The target is a PilZ domain-containing protein from Bacillaceae.

Target sequence: MLYKRNEYFRYTFEEPFKATFRLIKDASETSPEEISKKGNCKMIDISPKGVKMYSELFIAIDKLNHVELQFQLDETPMQIIGEFIWSRRQKEGFEYGVRLMGDEVSESLIISELKSRRKKELELKK

Starting antibody Fv, with each chain numbered sequentially: VH: EVQLVESGGGLVKPGGSLKLSCAASGFKFKIYFMSWVRQTPEKRLEWVATIERDGDVTYYPDSVKGRFTISRDNAKNSLYLQMSSLRSEDTAMYYCARHPPFSILAGQMLYWGQGTSVTVSS VL: EIVLTQSPALMAASPGEKVTITCSVSLSQSSKFLFWYQQKSETSPKPWIYGADKLMSGVPVRFSGSGSGTSYSLTISSMEAEDAATYYCQQSKDSPTTFGGGTKLEIK

Structure prediction before any mutation:
């Protein structure tokens, strides 16, 4: 478990955490806004403000700015919009850094769900 | 600074139609779910409609379903409410409201406009 | 459809008094789905408390929220003149999202 002073804390999953996503292609003068079908990904870590995710799918993040992420950390299913910040090739896929576009309500909920998840993890290890 | 400015309210007879507009500024309009909420003369608050960020999915309570249509124009940063078959119980102040960009748990309306008044009377 | 019942509908308090406003929800729910708004005369509602007990930025610390299941409350530890307003609760657990009938709080 990692903690960063100015981003509260960053939670690293012991195993990559299953999530789904949809890609959002911004509207242009020549084409409408498009939303992809659901794809599968795995979250490597999460904080109230960001996610590192892995997918075998190549995403041209300079043309596809936004992503809708769906996941459930504890009791509450979440569906939040994010912005791709960076990508990194891996041997069999890609890692992507995603900034979550939330507010104080969504950030508080993420923190609450992570704390509950961690408490349950510690109880199981006893 | 986030601003939501409603317009298009007025006096209309029962059975009539009216189209409300909401001009948004100070934020990236297209990534937010938007809603209309009304406040009756008795000061009751009532949710009227929600539209997802791309405009393809809309939600309505039974009281207005089939009579009201929410729409948006992301290029103009504008939200609309087309009202038809108006009834006296539709008399209210109509507010444009922005949700958080967090759809499933984002039932709270974080920013509200000043409202536009609709009166349905003979 | 989930019904929210607020009590009292109208009350007054002197400066310094403790104020408690209640919101009863017709079906038990997680406190995550309960919100409070403050509305002053001639203005739109302002978000005030989220997740039943968390203050929005800028809300004075004399305000607090509590509750779970079907019973929630908003408390002002020491009434100030600027707290005179109408307060609404909202549930977002089920569609349609619904609001309480409001509690009008006046200064004596």
């Amino acid at each position: 478990m990692l903690y960063k002073r100015n981003e509260y804390f960053r939670y690293t999953f012991e195993e990559p955490f299953k999530a789904t996503f949809r890609l959002i292609k911004d509207a242009s003068e020549t084409s409408p806004e498009e939303i992809s079908k659901k794809g599968n990904c795995k979250m490597i870590d999460i904080s109230p403000k960001g996610v590192k995710m892995y997918s075998e799918l190549f995403i041209a993040i300079d043309k596809l700015n936004h992503v809708e992420l769906q996941f459930q950390l504890d009791e509450t299913p979440m569906q939040i919009i994010g912005e791709f910040i960076w990508s990194r090739r891996q041997k069999e896929g890609f890692e992507y850094g995603v900034r979550l576009m939330g507010d104080e309500v969504s950030e508080s909920l993420i923190i609450s769900e992570l704390k509950s998840r961690r408490k349950k993890e510690l109880e199981l290890k006893k | 600074e986030v601003q939501l400015v409603e317009s298009g309210g007025g006096l209309v007879k029962p059975g009539g139609s009216l189209k409300l507009s909401c001009a948004a500024s100070g934020f990236k309009f297209k990534i937010y779910f938007m809603s209309w909420v009304r406040q009756t003369p008795e000061k009751r608050l009532e949710w009227v409609a929600t539209i997802e960020r791309d405009g393809d999915v809309t939600y309505y309570p039974d009281s207005v379903k089939g009579r009201f249509t929410i729409s948006r124009d992301n290029a103009k940063n504008s939200l609309y409410l087309q009202m038809s078959s108006l009834r006296s119980e539709d008399t209210a102040m109509y507010y444009c409201a922005r949700h958080p960009p967090f759809s499933i748990l984002a039932g709270q309306m974080l920013y509200w406009g000043q409202g536009t008044s609709v009166t349905v009377s003979s | 459809e989930i019904v929210l019942t607020q009590s009292p509908a109208l009350m007054a308090a002197s400066p310094g008094e403790k104020v408690t406003i209640t919101c009863s929800v017709s079906l038990s729910q997680s406190s995550k789905f309960l919100f409070w708004y403050q509305q002053k005369s001639e203005t739109s509602p302002k978000p005030w408390i989220y997740g039943a007990d968390k203050l929005m930025s800028g809300v004075p610390v004399r305000f607090s929220g509590s509750g779970s299941g079907t019973s929630y409350s908003l408390t002002i530890s020491s009434m100030e003149a600027e707290d005179a307003a109408t307060y609404y609760c909202q549930q977002s657990k089920d569609s349609p999202t619904t609001f309480g009938g409001g509690t009008k709080l006046e200064i004596k």

Nothing here is measured in a lab: the structures are predicted, and each effect is judged by how a model rates the interface.

The first mutant carries heavy F102R in CDR-H3, and it underperforms the starting design in silico. An aromatic ring gives way to a flexible, positively charged side chain. Neither version is placed reliably on the target, so contacts cannot explain the loss. The starting design remains the template, the best design so far, on which the next substitution is made.

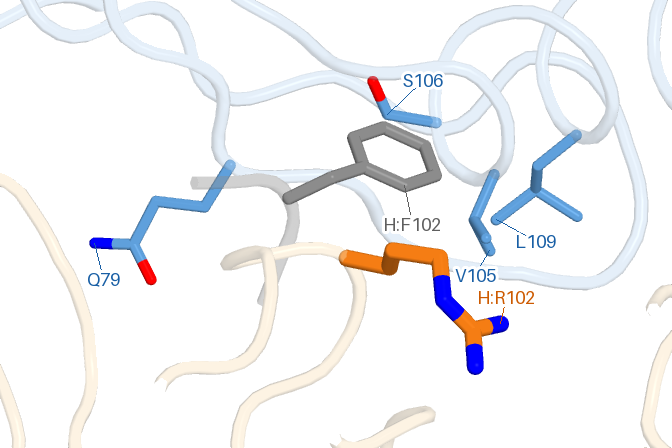
Heavy F102R, with the old binder laid onto the new pose, shows the old side chain in gray, the new one in orange and target Gln79, Val105, Ser106 and Leu109 in blue. Each close-up shows one of several predicted models, with close polar atoms joined by dashes; a bond that most other predictions lack is treated as absent in the text.

Light S57N, in CDR-L2, is expected to hurt. It trades a small hydroxyl for a larger amide, but the binding mode is uncertain before and after, leaving no structural explanation. Serine stays.

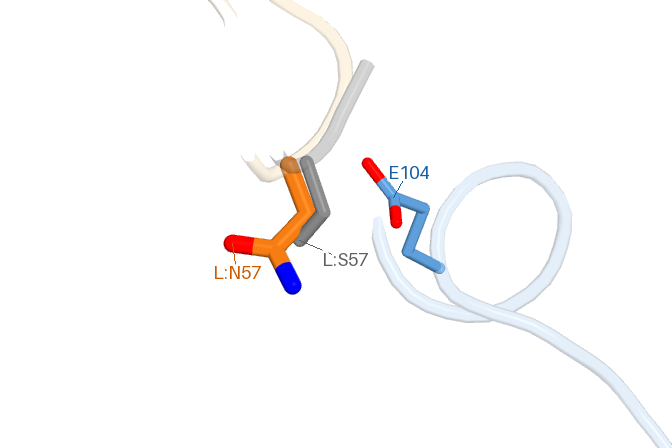
Light S57N is shown with target Glu104.

With heavy R53Y in CDR-H2, the antibody is less likely to bind, by the model. Tyrosine removes a positive charge and adds a rigid ring. Without a dependable pose for either design, the loss cannot be traced to a target residue, and the template is unchanged.

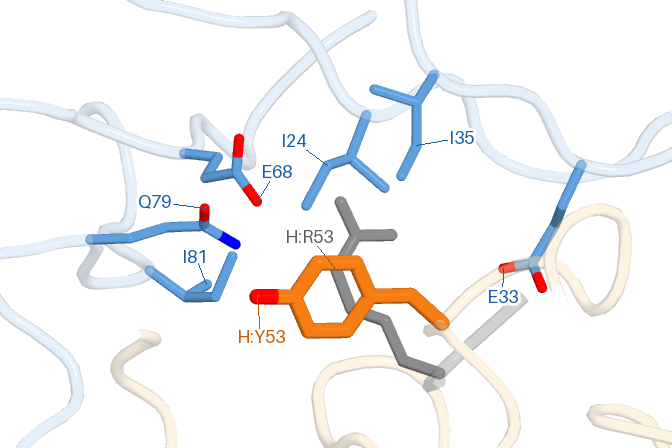
Heavy R53Y appears among target residues including Glu68, Gln79 and Ile81.

Heavy I31N, in CDR-H1, gives a predicted loss. A hydrophobic side chain becomes a polar one of similar size. Nonpolar surface may be useful here, although the model settles on no arrangement that could confirm this. Isoleucine is retained.

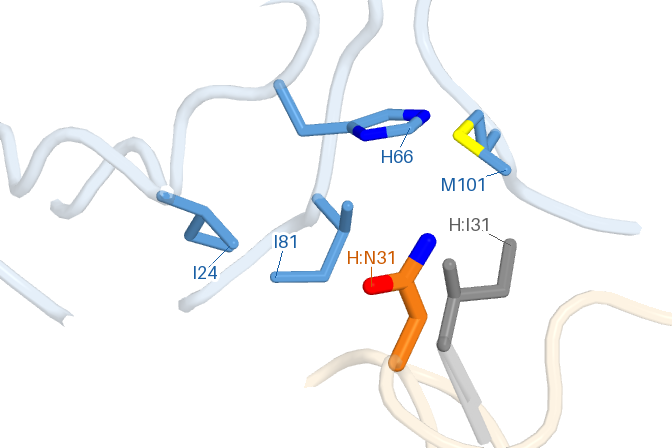
Heavy I31N is drawn with target Ile24, His66, Ile81 and Met101.

Heavy F102I, in CDR-H3, is expected to help. Where the template has no trustworthy pose, this mutant has a defined one. Heavy Ile102 nestles against target Met78 and Ile80 on a strand and Ser106 and Ile110 on a helix, while its backbone hydrogen-bonds to the backbone of target Gln79. A compact, branched hydrocarbon probably fits this largely nonpolar spot better than a broad phenyl ring or a charged arginine. This mutant becomes the template.

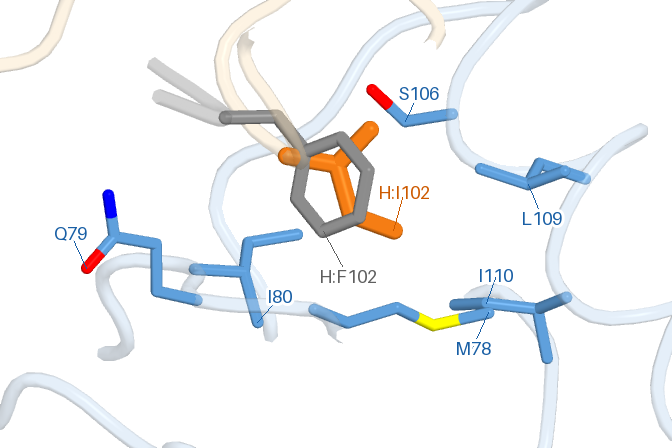
Heavy F102I is shown with target Met78, Gln79, Ile80, Ser106, Leu109 and Ile110.

Light F33D, in CDR-L1, brings a large predicted loss. Light Phe33 only grazes target Thr76, yet with aspartate the model can no longer place the antibody with confidence. So faint a contact hardly accounts for the result. The ring may support the neighboring antibody loops, or a charge may be poorly tolerated there. Phenylalanine stays.

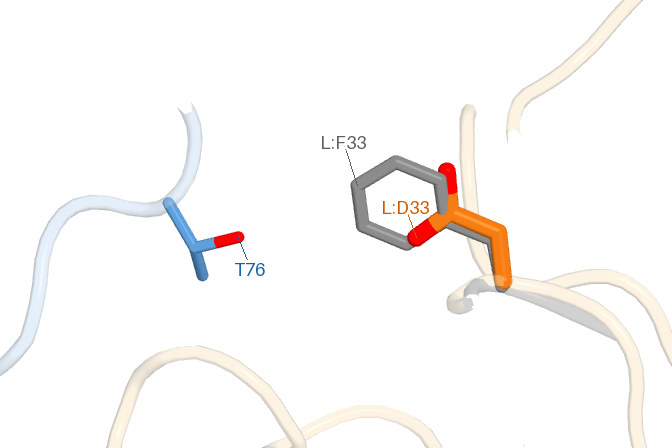
Light F33D is shown with target Thr76, with the mutant laid onto the template's pose.

Heavy D54S, in CDR-H2, makes little predicted difference. Aspartate rests against target Ile35, whereas serine merely brushes Ile35 and Glu33. Elsewhere, heavy Ile102 gains contact with target Leu109, heavy Lys28 loses its hydrogen bond to target His66, and heavy Leu110 leaves target Val105. These shifts may offset one another, and the substitution is not carried forward.

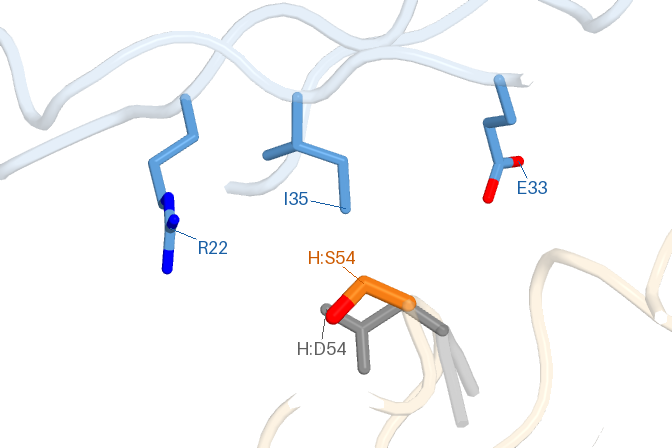
Heavy D54S appears with target Arg22, Glu33 and Ile35.

Heavy R53Y, now made on the template containing heavy Ile102, is expected to give a much weaker binder. Here the arginine has a visible role: it forms a salt bridge with target Glu68, hydrogen-bonds to the backbone of Gln79 and lies against Ile81. With tyrosine, the pose becomes uncertain. A neutral ring cannot replace the charge pair, which plausibly helps fix CDR-H2 on the target's strands. Arginine is kept.

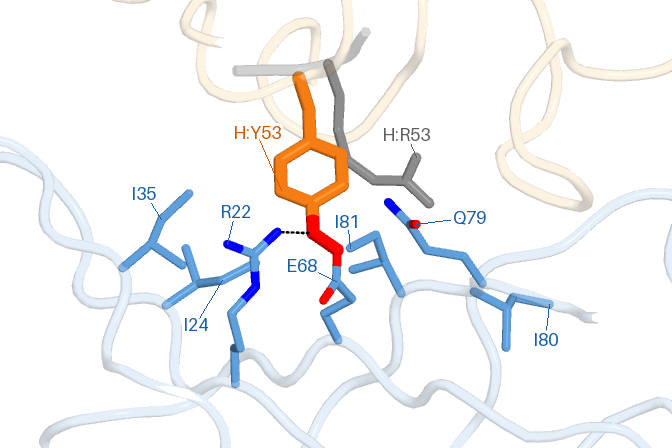
Heavy R53Y is drawn with target residues including Arg22, Glu68, Gln79 and Ile81.

The mutant with heavy P101A, in CDR-H3, outperforms the template in silico. Proline sits against Gly102 and Asp103 in a target loop. Alanine keeps the Gly102 contact and makes backbone hydrogen bonds to target Asp103 and Ser106. Its neighbors also gain backbone bonds, heavy Ile102 to target Ser106 and heavy Ser103 to the backbone of target Gln79. Proline lacks an amide hydrogen and restricts the main chain, so replacing it probably lets this stretch settle into a better bonding geometry. The template now carries heavy F102I and P101A.

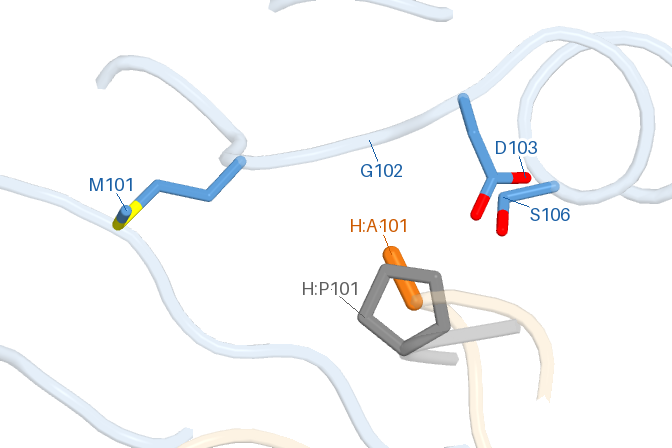
Heavy P101A is shown with target Met101, Gly102, Asp103 and Ser106.

Heavy F33I, in CDR-H1, makes the antibody far less likely to bind, by the model. The phenyl ring lies against target Gln79, and the isoleucine mutant has no reliable placement. Both side chains are hydrophobic, which suggests that the ring's flat shape or reach matters here. The exchange favored at heavy position 102 does not transfer to this site, and it is dropped.

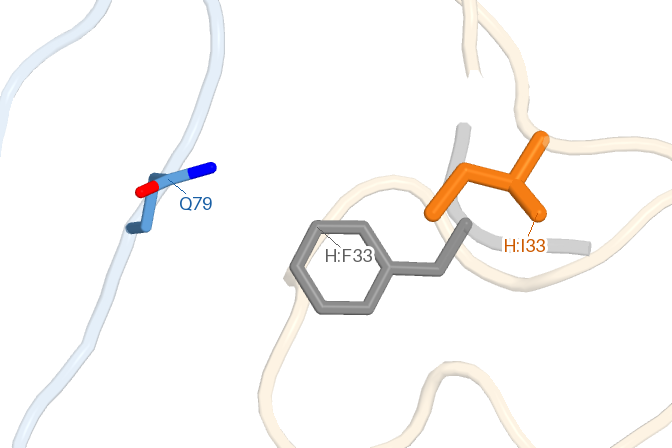
Heavy F33I appears with target Gln79.

Heavy K30S, in CDR-H1, is predicted to be about neutral. Lysine forms salt bridges with target Asp26 and Glu33, while serine scarcely reaches Glu33. Hydrogen bonds from heavy Lys28 to target His66 and from heavy Arg53 to target Gln79 also disappear. Salt bridges on exposed loops often contribute little because water competes for the charges, and that may apply here. The template keeps lysine.

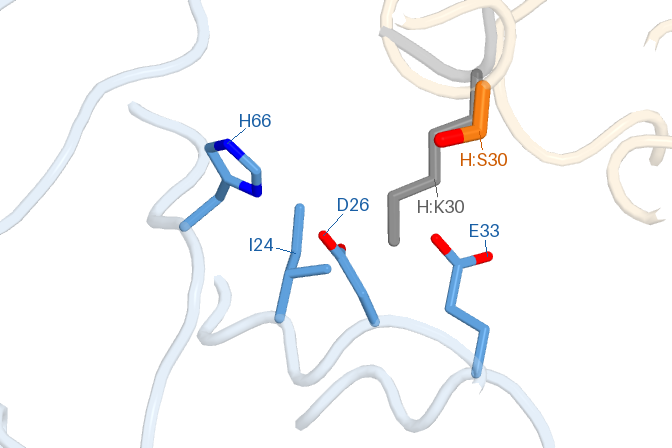
Heavy K30S is drawn with target Ile24, Asp26, Glu33 and His66.

Heavy I102W, in CDR-H3, is expected to hurt badly. Tryptophan still meets target Ile80 and Ser106 and reaches Leu109, but it gives up Met78, Ile110 and the backbone hydrogen bond to Ser106. Heavy Ile104 also loses target Thr76, while heavy Leu110 picks up target Asp103. The indole seems too bulky to sit between strand and helix as isoleucine does, consistent with the earlier preference for isoleucine over phenylalanine. Isoleucine remains.

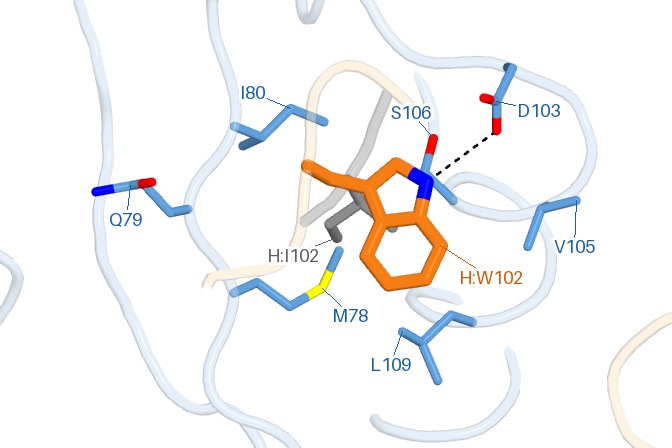
Heavy I102W is shown among target residues including Met78, Ile80, Ser106 and Leu109.

Heavy S103E, next along CDR-H3, underperforms in silico. The main-chain hydrogen bond with target Gln79 survives, but heavy Ala101 loses its backbone bond to target Ser106. A longer, charged side chain may nudge the loop enough to disturb a bond two residues away. The template retains serine.

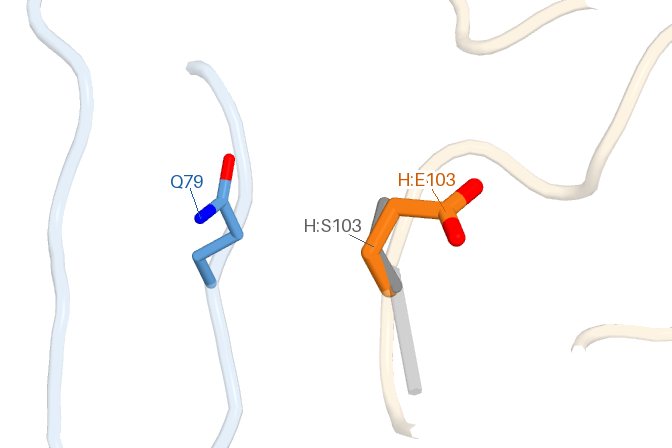
Heavy S103E appears with target Gln79.

With heavy K30G in CDR-H1, predicted binding is essentially unchanged. The salt bridges to target Asp26 and Glu33 give way to a glancing contact with Glu33, while heavy Ile102 gains target Leu109 and heavy Leu110 gains target Asp103. Since serine and glycine are both tolerated, the lysine's charge appears dispensable. Glycine offers no clear advantage, so the template stands.

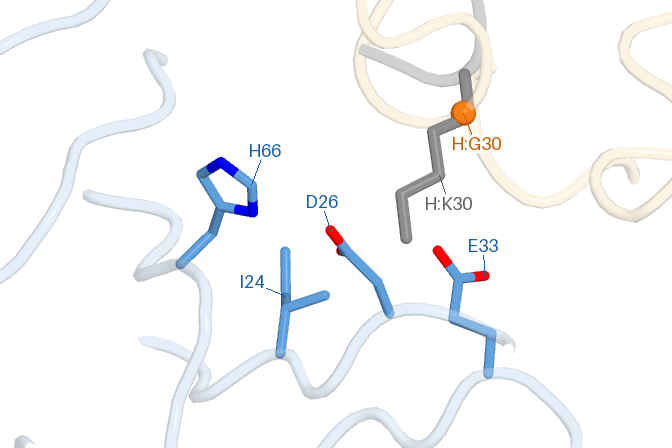
Heavy K30G is shown with target Ile24, Asp26, Glu33 and His66.

Heavy L105A, in CDR-H3, yields a predicted gain. Neither leucine nor alanine touches the target consistently. The new contacts arise on the other chain, where light Lys32 meets target Ser112 and light Lys54 meets target Ser108. Trimming the leucine may let the light chain settle closer to the target helix, though this indirect effect is only an inference. The substitution joins heavy F102I and P101A in the template.

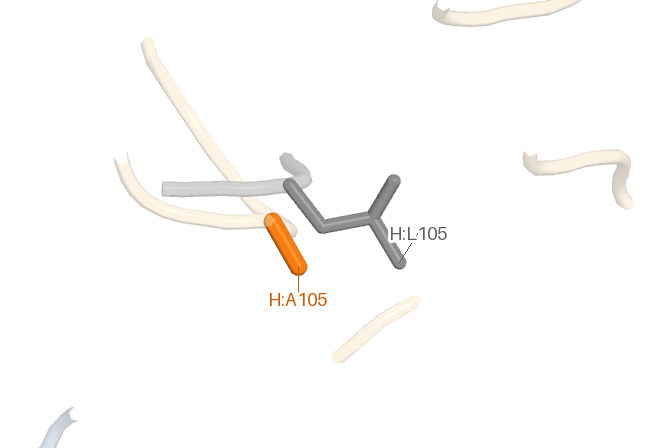
Heavy L105A is shown with no target residue close enough to draw.

Light T97S, in CDR-L3, performs about as well as the template in silico. It removes a methyl group at a position with no lasting target contact in either form. Light Lys32 gains packing against target Glu113, and light Lys93 against target Glu75, without evident benefit. The substitution is left out.

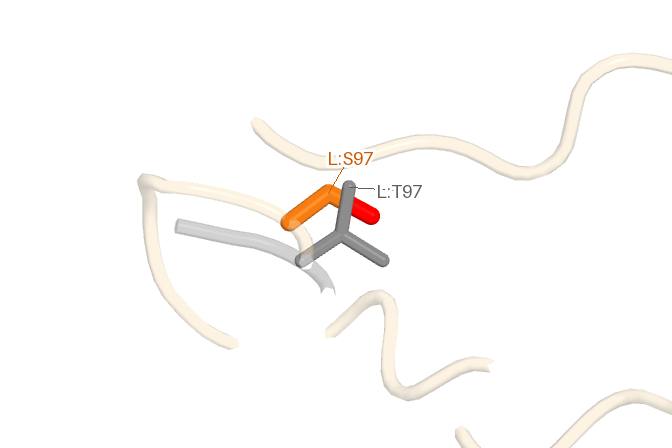
Light T97S appears without target residues, as none lies near enough.

The mutant with heavy Y32L, in CDR-H1, is expected to be a weaker binder. Neither residue holds a steady contact with the target, but light Lys32 loses its salt bridge with target Glu75. The tyrosine may help shape the binding loops, although the contacts do not reveal how the effect would reach the light chain. Tyrosine stays.

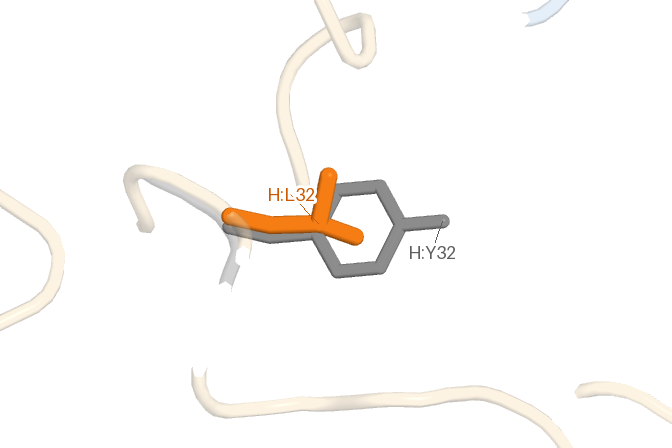
Heavy Y32L is drawn with no target residue in range.

The best design overall combines heavy P101A, F102I and L105A, all in CDR-H3. It is expected to be a much stronger binder than the starting antibody, and its interface is predicted with moderate confidence.

Final sequence: VH: EVQLVESGGGLVKPGGSLKLSCAASGFKFKIYFMSWVRQTPEKRLEWVATIERDGDVTYYPDSVKGRFTISRDNAKNSLYLQMSSLRSEDTAMYYCARHPAISIAAGQMLYWGQGTSVTVSS VL: EIVLTQSPALMAASPGEKVTITCSVSLSQSSKFLFWYQQKSETSPKPWIYGADKLMSGVPVRFSGSGSGTSYSLTISSMEAEDAATYYCQQSKDSPTTFGGGTKLEIK

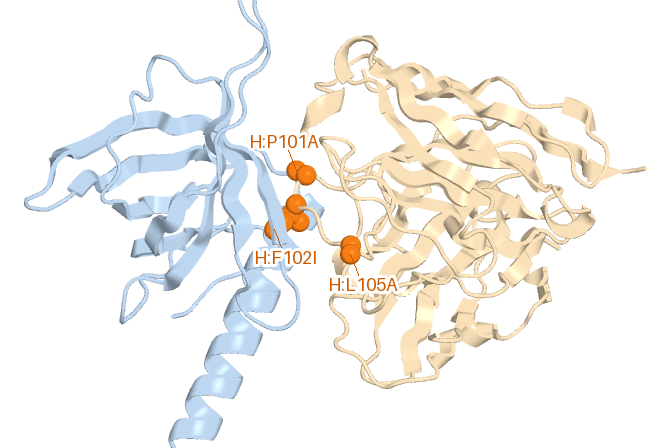
The whole final complex shows the target in pale blue and the binder in pale orange, with side chains that differ from the start as orange spheres.

Against this target, the predictions favor a CDR-H3 that fits closely between the strand bearing Met78 to Ile81 and the helix bearing Ser106 and Ile110. Heavy position 102 does best with a compact, branched hydrophobic side chain, isoleucine being preferred to phenylalanine, tryptophan and arginine. Small neighbors, alanine at heavy 101 and serine at heavy 103, suit the backbone hydrogen bonds to target Gln79, Asp103 and Ser106. Alanine is also preferred to leucine at heavy 105, despite making no steady contact itself.

Around that core, the model favors a positive arginine at heavy 53, facing target Glu68, and an aromatic ring at heavy 33, against target Gln79. Heavy Ile31 supplies nonpolar packing against target Ile81 and Met101. The light chain covers the helix, with light Tyr50 and Met56 against target Glu104 and Val105 and light Ser57 hydrogen-bonded to Glu104, while light Lys32 pairs with target Asp74, Glu75 and Glu113. Of these light positions, only 57 is probed, and before a reliable pose emerges, so their individual importance is uncertain.

The predictions argue against proline at heavy 101, large rings or arginine at heavy 102, glutamate at heavy 103 and tyrosine at heavy 53. They also favor keeping the aromatic residues heavy Tyr32 and light Phe33, which have little or no contact with the target. Heavy 30 and 54, by contrast, accept small neutral residues with little predicted change, even though both form salt bridges in the final model.